The target is a rhodanese domain-containing protein from Thoracicalcarea, or possibly one domain of it.

Target sequence: MADLPTEMPPEDLVLSHQVSFGELSSRLASGGQLLLLDVRRRDELEQTGCIPRSLNVPLQELDAALALPDDQFRAQYGFPKPAPKDELWVSCRSGRRVRLAVPVLDRHGYNNVKLYLGSFLDWQANGGAVEPFVAPKEASAGGD

Starting minibinder sequence: NKKDFIKFLIKERERLKRIKNKLEEIYKKMKKSGGFSKKALEKLDELLDYLYDAIYDLKRLIELLQ

Structure prediction before any mutation:
């Protein structure tokens, strides 16, 4: 069952993990390691496009998604389930859902987070490149 | 004039931030109480997202007018 998160983490905790447009832009430009999780609904990404290298798990699905076995997560979302110690960068549209995602991630052991609070609106306002969103296909379909 | 319009927008943006904070408090209480439909809570959640968007868009408009 989808459960709408309502728990806001303390703002000082949020701010201590925040990242700027410049930090995300630099990480993308360098080609360095990045797990960028966009917690918007799929239809939003389909409509607007996404920040380059975005991975999508809608906030409403996040708690249930992180509870899935790794194979089922990959099949449903199209990328390997992040390990709890992985550095996760989190974005949404304008920062609210990034904040709401924090307690959900924490419940599943994901505390190594970077919070892009300006999110997609800030990315666009700063002239960031926007890519079309392609919904994931099933892994290992057919003949293998 | 432009100067007065900018002052108006700044004032209205601060009002929206206060409304947003009050609605966040109300939403949290509504969910905790358990007396409200799932659809009503979902609509309020969506409204709060749009309020964040509007507050950001006002910031951008103010910046563009300056």
């Amino acid at each position: 069952m989808a459960d709408l998160p309502t728990e806001m983490p303390p703002e000082d905790l949020v701010l201590s993990h925040q990242v700027s447009f410049g930090e995300l832009s630099s990480r993308l430009a360098s080609g360095g390691q990045l797990l960028l999780l966009d917690v918007r609904r799929r239809d939003e990404l389909e409509q607007t496009g996404c920040i380059p290298r975005s991975l999508n798990v809608p906030l409403q699905e996040l708690d249930a998604a992180l509870a899935l076995p790794d194979d089922q997560f990959r099949a449903q979302y199209g990328f390997p389930k992040p390990a709890p110690k992985d550095e996760l960068w989190v974005s949404c549209r304008s920062g609210r859902r990034v904040r709401l995602a924090v307690p959900v991630l924490d419940r599943h052991g994901y505390n190594n987070v970077k919070l892009y609070l300006g999110s997609f609106l800030d990315w666009q306002a700063n002239g960031g490149a926007v890519e079309p969103f392609v919904a994931p296909k099933e892994a290992s379909a057919g003949g293998d | 004039n432009k100067k007065d319009f900018i002052k108006f927008l700044i004032k209205e943006r601060e009002r929206l931030k206060r409304i947003k904070n009050k609605l966040e408090e109300i939403y949290k209480k509504m969910k905790k109480s358990g007396g409200f439909s799932k659809k009503a809570l979902e609509k309020l959640d969506e409204l709060l997202d749009y309020l964040y968007d509007a507050i950001y868009d006002l910031k951008r408009l103010i910046e563009l007018l300056q």

All structures here are models, and the effects on binding are computed estimates that no experiment has tested.

Trial 1 makes two changes in helix 2 of the binder, E42->L and D53->W. The starting design, which serves as the reference, has no reliable position on the target, so neither acid has assignable contacts. Predicted affinity is lower, and both changes are dropped. The variant also lacks a dependable pose, leaving no contacts to explain the result.

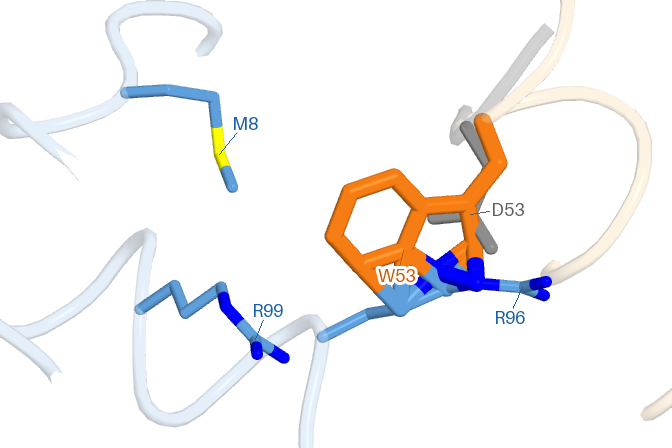
D53->W near target M8, R96 and R99, with the old binder laid onto the new pose, the old side chain gray, the new one orange and target residues blue. Only one of the repeated predictions is pictured each time, with dashes for its possible hydrogen bonds; the text goes by what most predictions agree on, which may be fewer bonds.

Trial 2 combines Y27->F in helix 1 with L48->V in helix 2, again with no known partners for the old residues. Computed binding goes down, and the starting design remains the reference. Placement is still uncertain, and the effect of removing the hydroxyl cannot be separated from that of shortening the leucine.

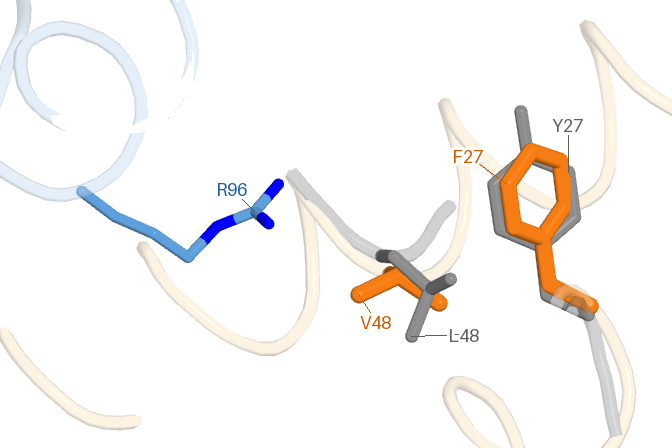
Y27->F and L48->V near target R96, with the old binder laid onto the new pose.

Trial 3 introduces Y52->W, enlarging a helix 2 aromatic residue whose contacts are undefined. The variant is predicted to bind better and becomes the reference. The binder now takes a definite position, with W52 lying against target M8, G95, R96 and R99. The broad indole probably suits this patch because it can cover methionine, exposed glycine backbone and arginine side chains at once.

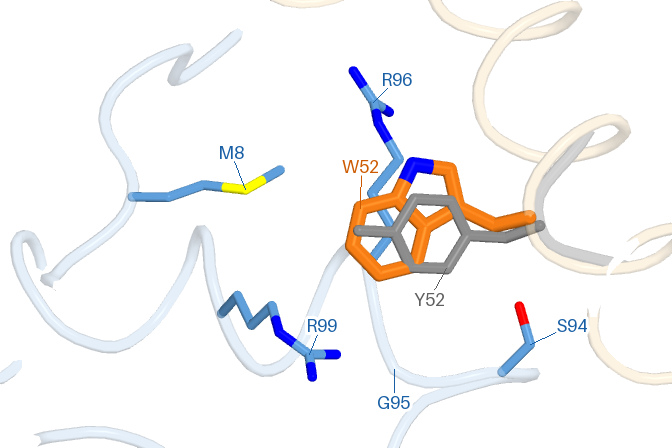
Y52->W among target M8, S94, G95, R96 and R99.

Trial 4 pairs Y27->F with A40->I. Binder Y27 rests on target T6, while A40 in helix 2 has no lasting contact with the target. The pair is predicted to be advantageous, and both changes are carried forward. F27 still rests on T6, and I40 finds no steady partner. A less polar ring may suit the threonine methyl group, but the contacts do not reveal which change helps.

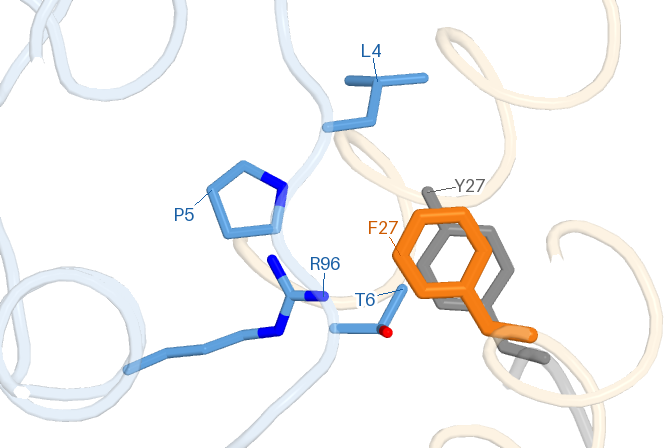
Y27->F beside target L4, P5, T6 and R96.

In trial 5, L48->I alters the shape of a binder side chain that lies against target R96. The variant is inferior by the score, so leucine stays. I48 meets the same arginine, and the contacts alone do not explain the difference. Isoleucine branches closer to the backbone, which may make it a poorer fit for both the helix and the arginine.

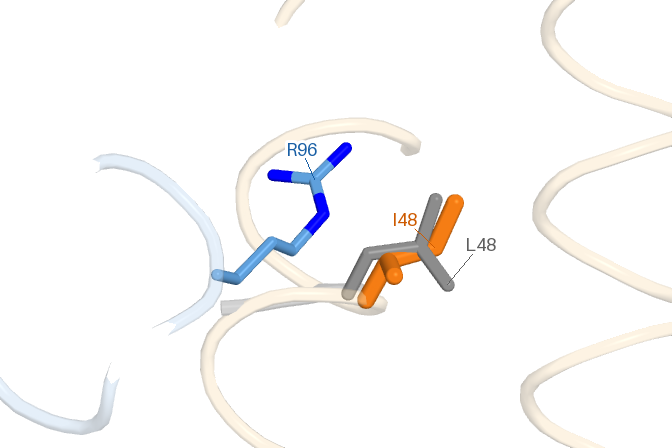
L48->I next to target R96.

Trial 6 tests F27->L with K38->E. Binder F27 touches target T6, and K38 in helix 2 only grazes target M1 and A2. This design is predicted to bind worse and is set aside. L27 contacts target L4 and T6, and E38 settles against M1, so neither position has lost touch with the target. The cost could come from giving up the flat ring, from placing an acid near the target's acidic N-terminal stretch, or from both.

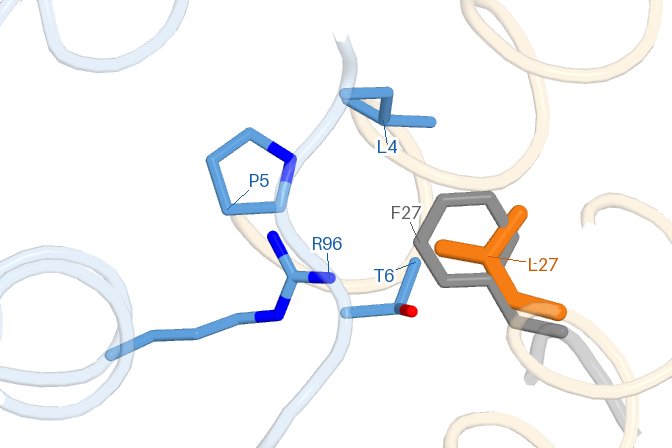
F27->L beside target L4, P5, T6 and R96.

Trial 7 makes E42->Q and L48->K. In the reference, E42 lies against target L4, and L48 against target R96. Computed binding goes down sharply, and neither change is kept. The binder can no longer be placed reliably. Repulsion between the new lysine and R96 is a plausible cause, although the trial does not isolate it from the change at position 42.

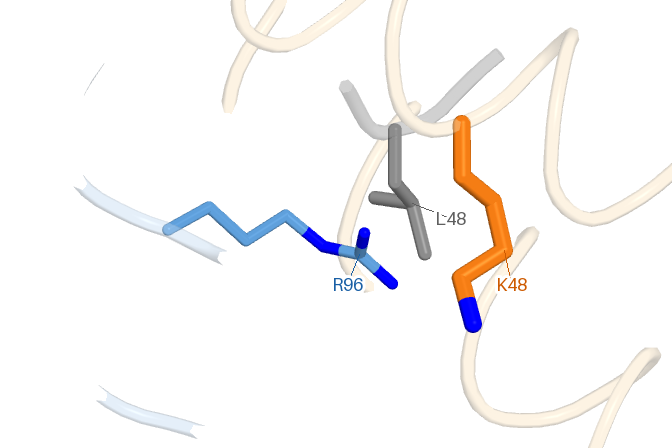
L48->K next to target R96.

Trial 8 combines D45->E and R60->Y, both in helix 2. Binder D45 touches target L4 and holds target R96 through a salt bridge and a backbone hydrogen bond, while binder R60 leans on target A125. Predicted affinity is much lower, and the reference stands. No trustworthy pose remains. Glutamate preserves the charge, but its extra methylene may misalign the salt bridge. The bulky tyrosine could also be responsible.

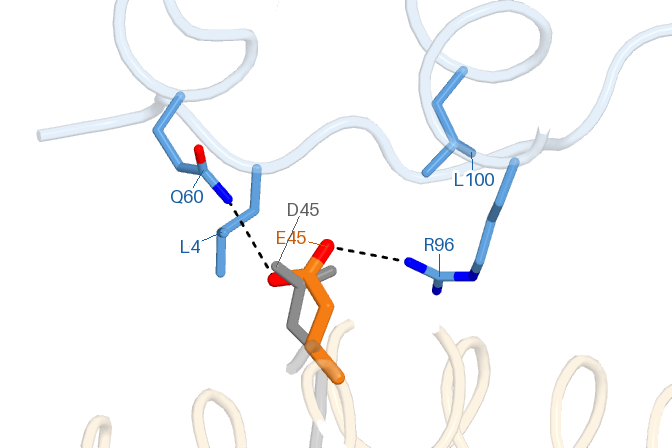
D45->E among target L4, Q60, R96 and L100.

In trial 9 the changes are E42->I and D49->H. Binder E42 contacts target L4, and D49 in helix 2 forms salt bridges with target R96 and R97 while lying against the latter. The combination is predicted to be severely damaging and is discarded. The model gives no settled arrangement of the complex. Removing an acid shared by neighboring arginines probably leaves their charge poorly balanced, though I42 is not tested separately.

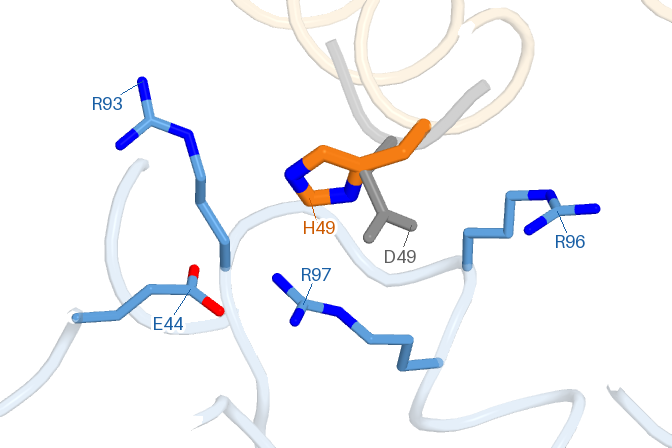
D49->H with target E44, R93, R96 and R97.

Trial 10 replaces two helix 2 acids through E42->S and D57->I. Binder E42 sits against target L4, and D57 just brushes target L121. Computed binding goes up, and both changes enter the reference. S42 makes only faint contact with L4, and I57 has no persistent target partner, so new contacts do not account for the gain. Lower negative charge or a subtle adjustment of the helix may contribute, but neither change can be credited alone.

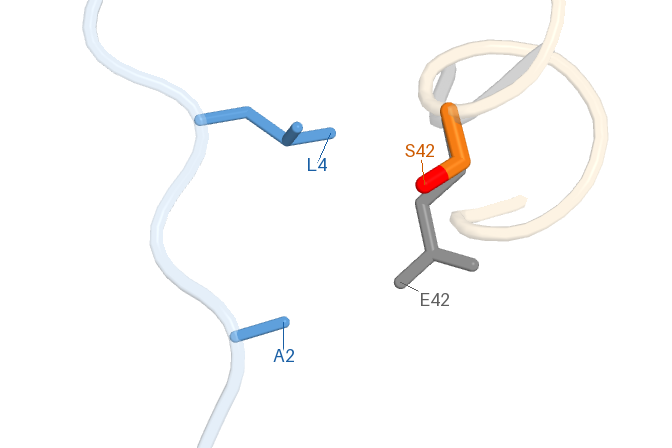
E42->S near target A2 and L4.

Trial 11 makes R15->K at a helix 1 position with no regular target contact. The change is predicted to be tolerated, with no clear gain, and the reference keeps arginine. K15 likewise stays clear of the target. Preserving the charge at a site outside the interface presumably disturbs very little.

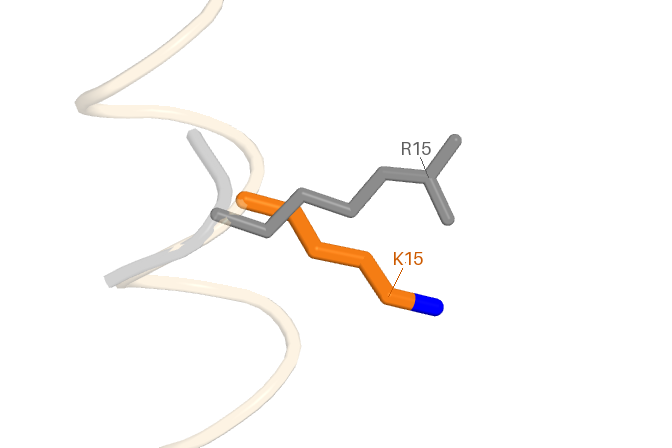
R15->K, with no target residue close enough to be drawn.

Trial 12 tries S42->L, where the binder's serine only skims target L4. Predicted affinity is about the same, and S42 is retained. The leucine does pack against L4, and binder K28 gains packing against target E7. These additions appear to be worth little, or to be offset elsewhere: closer contact need not improve a prediction.

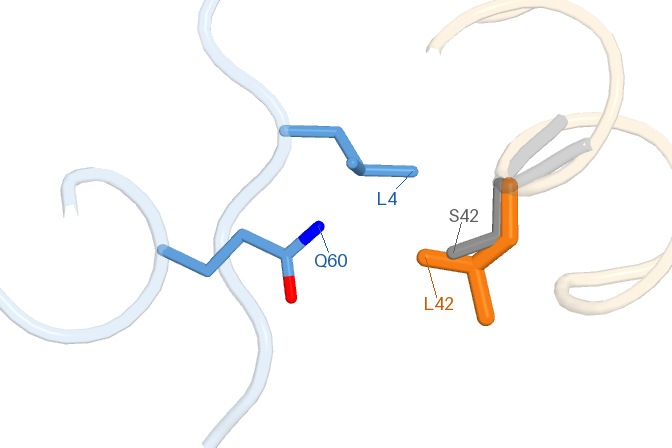
S42->L near target L4 and Q60.

Trial 13 changes two helix 2 aromatic residues, W52->Y and Y56->M. W52 covers target M8, G95, R96 and R99, while Y56 lies against target L121 and D122 and hydrogen bonds to D122. The variant is predicted to bind worse, so both reference residues stay. Y52 keeps the arginines but loses M8 and G95. M56 touches target S94, G118 and L121 without the bond to D122, and binder E24 stops packing against R96. Both the smaller ring and the missing hydrogen bond could contribute.

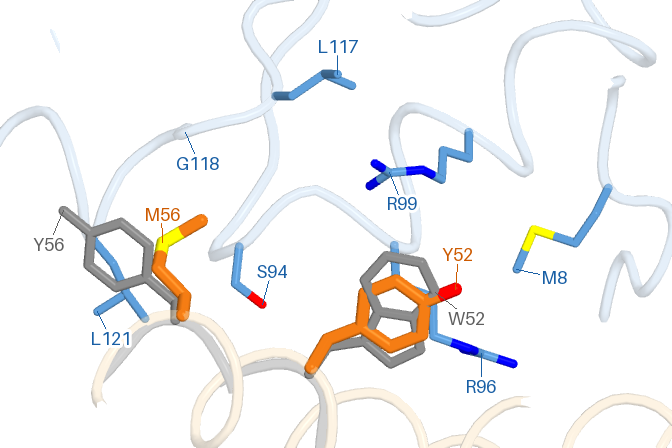
W52->Y and Y56->M with target M8, S94, R96, R99, L117, G118 and L121.

Trial 14 pairs D45->R with R60->Q. Binder D45 has its salt bridge and backbone hydrogen bond to target R96 and its contact with target L4, and binder R60 touches target A125. By the score the variant is far inferior, and it is dropped. Its position on the target becomes uncertain. An arginine facing R96 would likely turn attraction into repulsion. However, both this trial and trial 8 also replace R60, so the importance of D45 remains an inference.

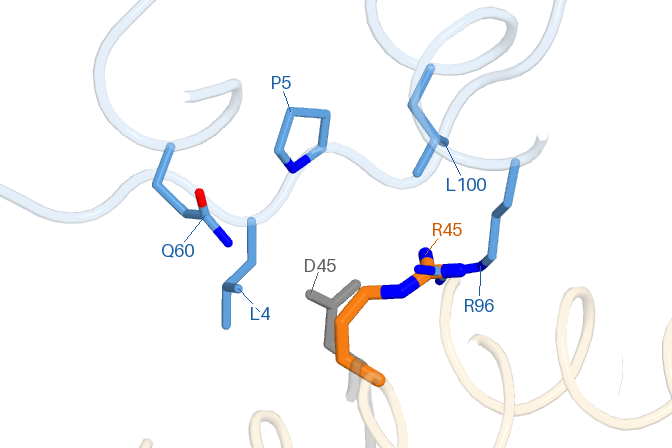
D45->R near target L4, P5, Q60, R96 and L100, with the variant laid onto the earlier design's pose.

In trial 15, L64->K puts a charge near the end of helix 2, where the leucine has no sustained contact with the target. Computed binding is essentially unchanged, and the change is not adopted. K64 gains no steady partner, and binder R60 loses its packing against target A125. That loss carries no evident cost, which suggests that the A125 contact is a minor one.

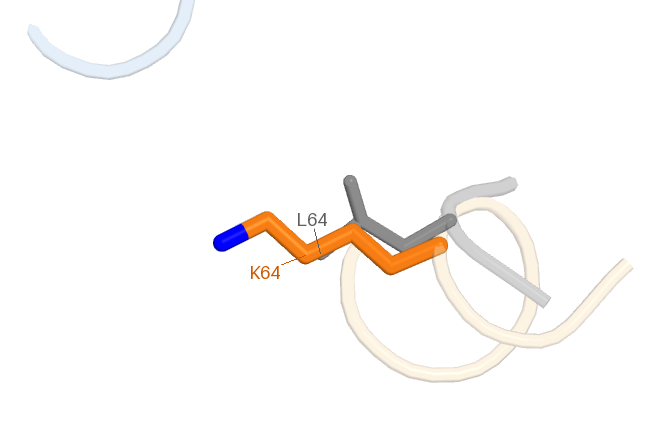
L64->K, with no target residue near enough to be shown.

Trial 16 makes the single change L48->Q at the binder leucine that rests on target R96. Predicted affinity is lower, and L48 is kept. Glutamine still packs against R96 and adds a hydrogen bond to it. Meanwhile binder E24 loses both its packing and its salt bridge with R96, and binder K28 loses its salt bridge with target E7. Taken with the valine, isoleucine and lysine variants, this suggests that leucine's shape and nonpolar surface support R96 in a position where the binder's acids can reach it.

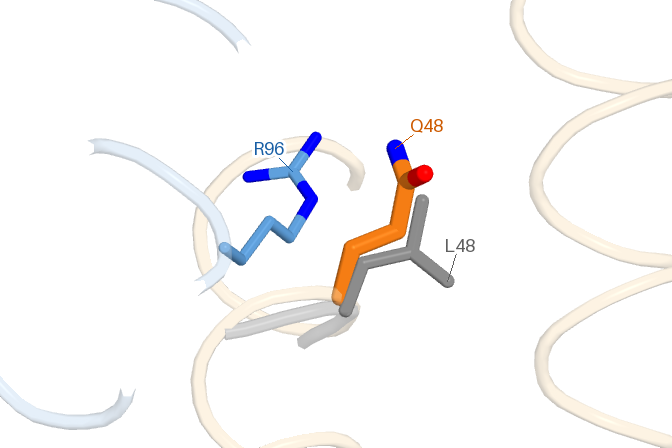
L48->Q next to target R96.

Trial 17 introduces two tyrosines, F27->Y and D49->Y. Binder F27 contacts target T6, and binder D49 pairs with target R96 and R97. The design is predicted to bind much worse, and the reference is unchanged. No reliable pose is found. Because Y27 is compatible with a well-defined complex in trial 3, suspicion falls mainly on position 49. As in trial 9, a ring there replaces the carboxylate that engages the arginines.

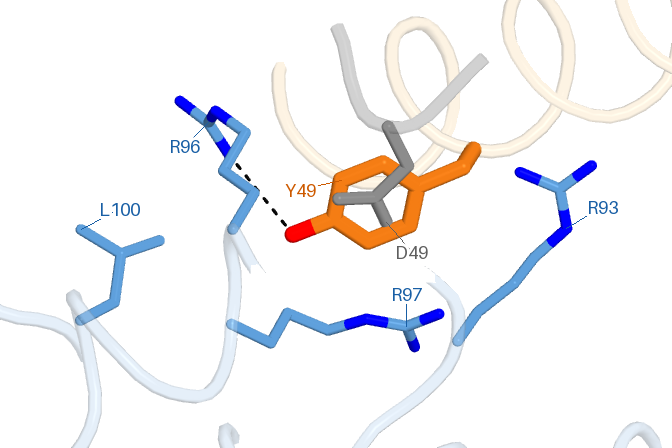
D49->Y among target R93, R96, R97 and L100.

Trial 18 tests Y56->E alone. The binder's tyrosine lies across target L121 and D122 and hydrogen bonds to the latter. The change is predicted to be damaging and is not kept. E56 scarcely reaches target S94 and L121, and binder Y50 loses its packing against target R93. Binder R60 gains packing and a salt bridge with D122, apparently too little to compensate. Glutamate probably covers the leucine poorly and brings a like charge toward D122. Like methionine in trial 13, it lacks tyrosine's combination of ring and hydroxyl.

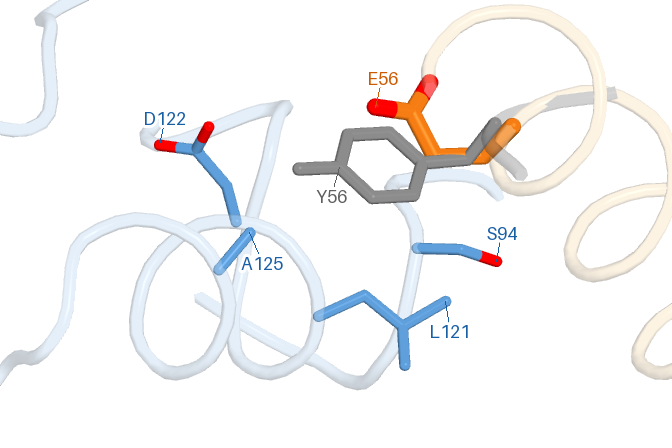
Y56->E with target S94, L121, D122 and A125.

The best design overall is the reference established in trial 10. It carries Y27->F, A40->I, E42->S, Y52->W and D57->I, has a confidently modeled interface, and is predicted to bind far better than the starting design.

Final sequence: NKKDFIKFLIKERERLKRIKNKLEEIFKKMKKSGGFSKKILSKLDELLDYLWDAIYILKRLIELLQ

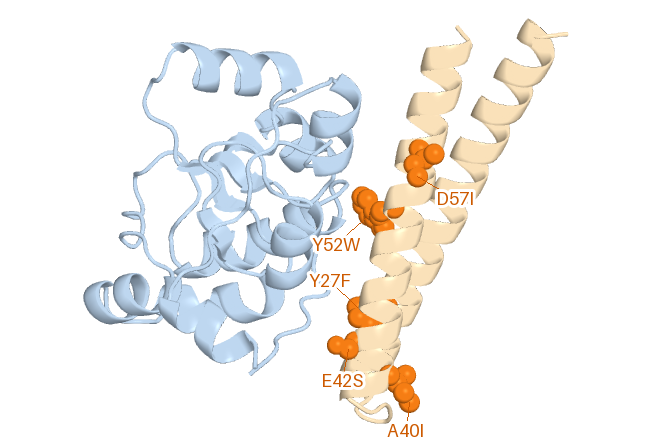
The whole final complex, with the target pale blue, the binder pale orange and the side chains that differ from the start as orange spheres.

The predictions favor a binder that meets this target's cluster of arginines with acids and well-shaped nonpolar surfaces, mostly from helix 2. Tryptophan at binder position 52, against target M8, G95, R96 and R99, is the only change that improves predicted binding when made alone. Leucine is preferred at 48, against R96, and tyrosine at 56, where it covers target L121 and hydrogen bonds to D122. Binder D45 pairs with target R96, D49 with R96 and R97, and D53 with R93 while also hydrogen bonding to target S94. Aspartate appears best kept at these positions, although each is replaced only alongside another change.

Helix 1 supports the modeled interface. Binder E24 adds a salt bridge to target R96, F27 offers a nonpolar ring to target T6, and K28 and K31 pair with target E7 and D3, respectively. Of these binder positions, only 27 is varied, and the favored designs have phenylalanine there.

The single changes tried at binder positions 15, 42 and 64 make little computed difference. The predictions argue against beta-branched or polar residues at 48, a smaller ring at 52, loss of the aromatic ring at 56, and removal, reversal or lengthening of the acids facing the arginines. They also give no reward for a new hydrogen bond or salt bridge that comes at the expense of the surrounding contacts.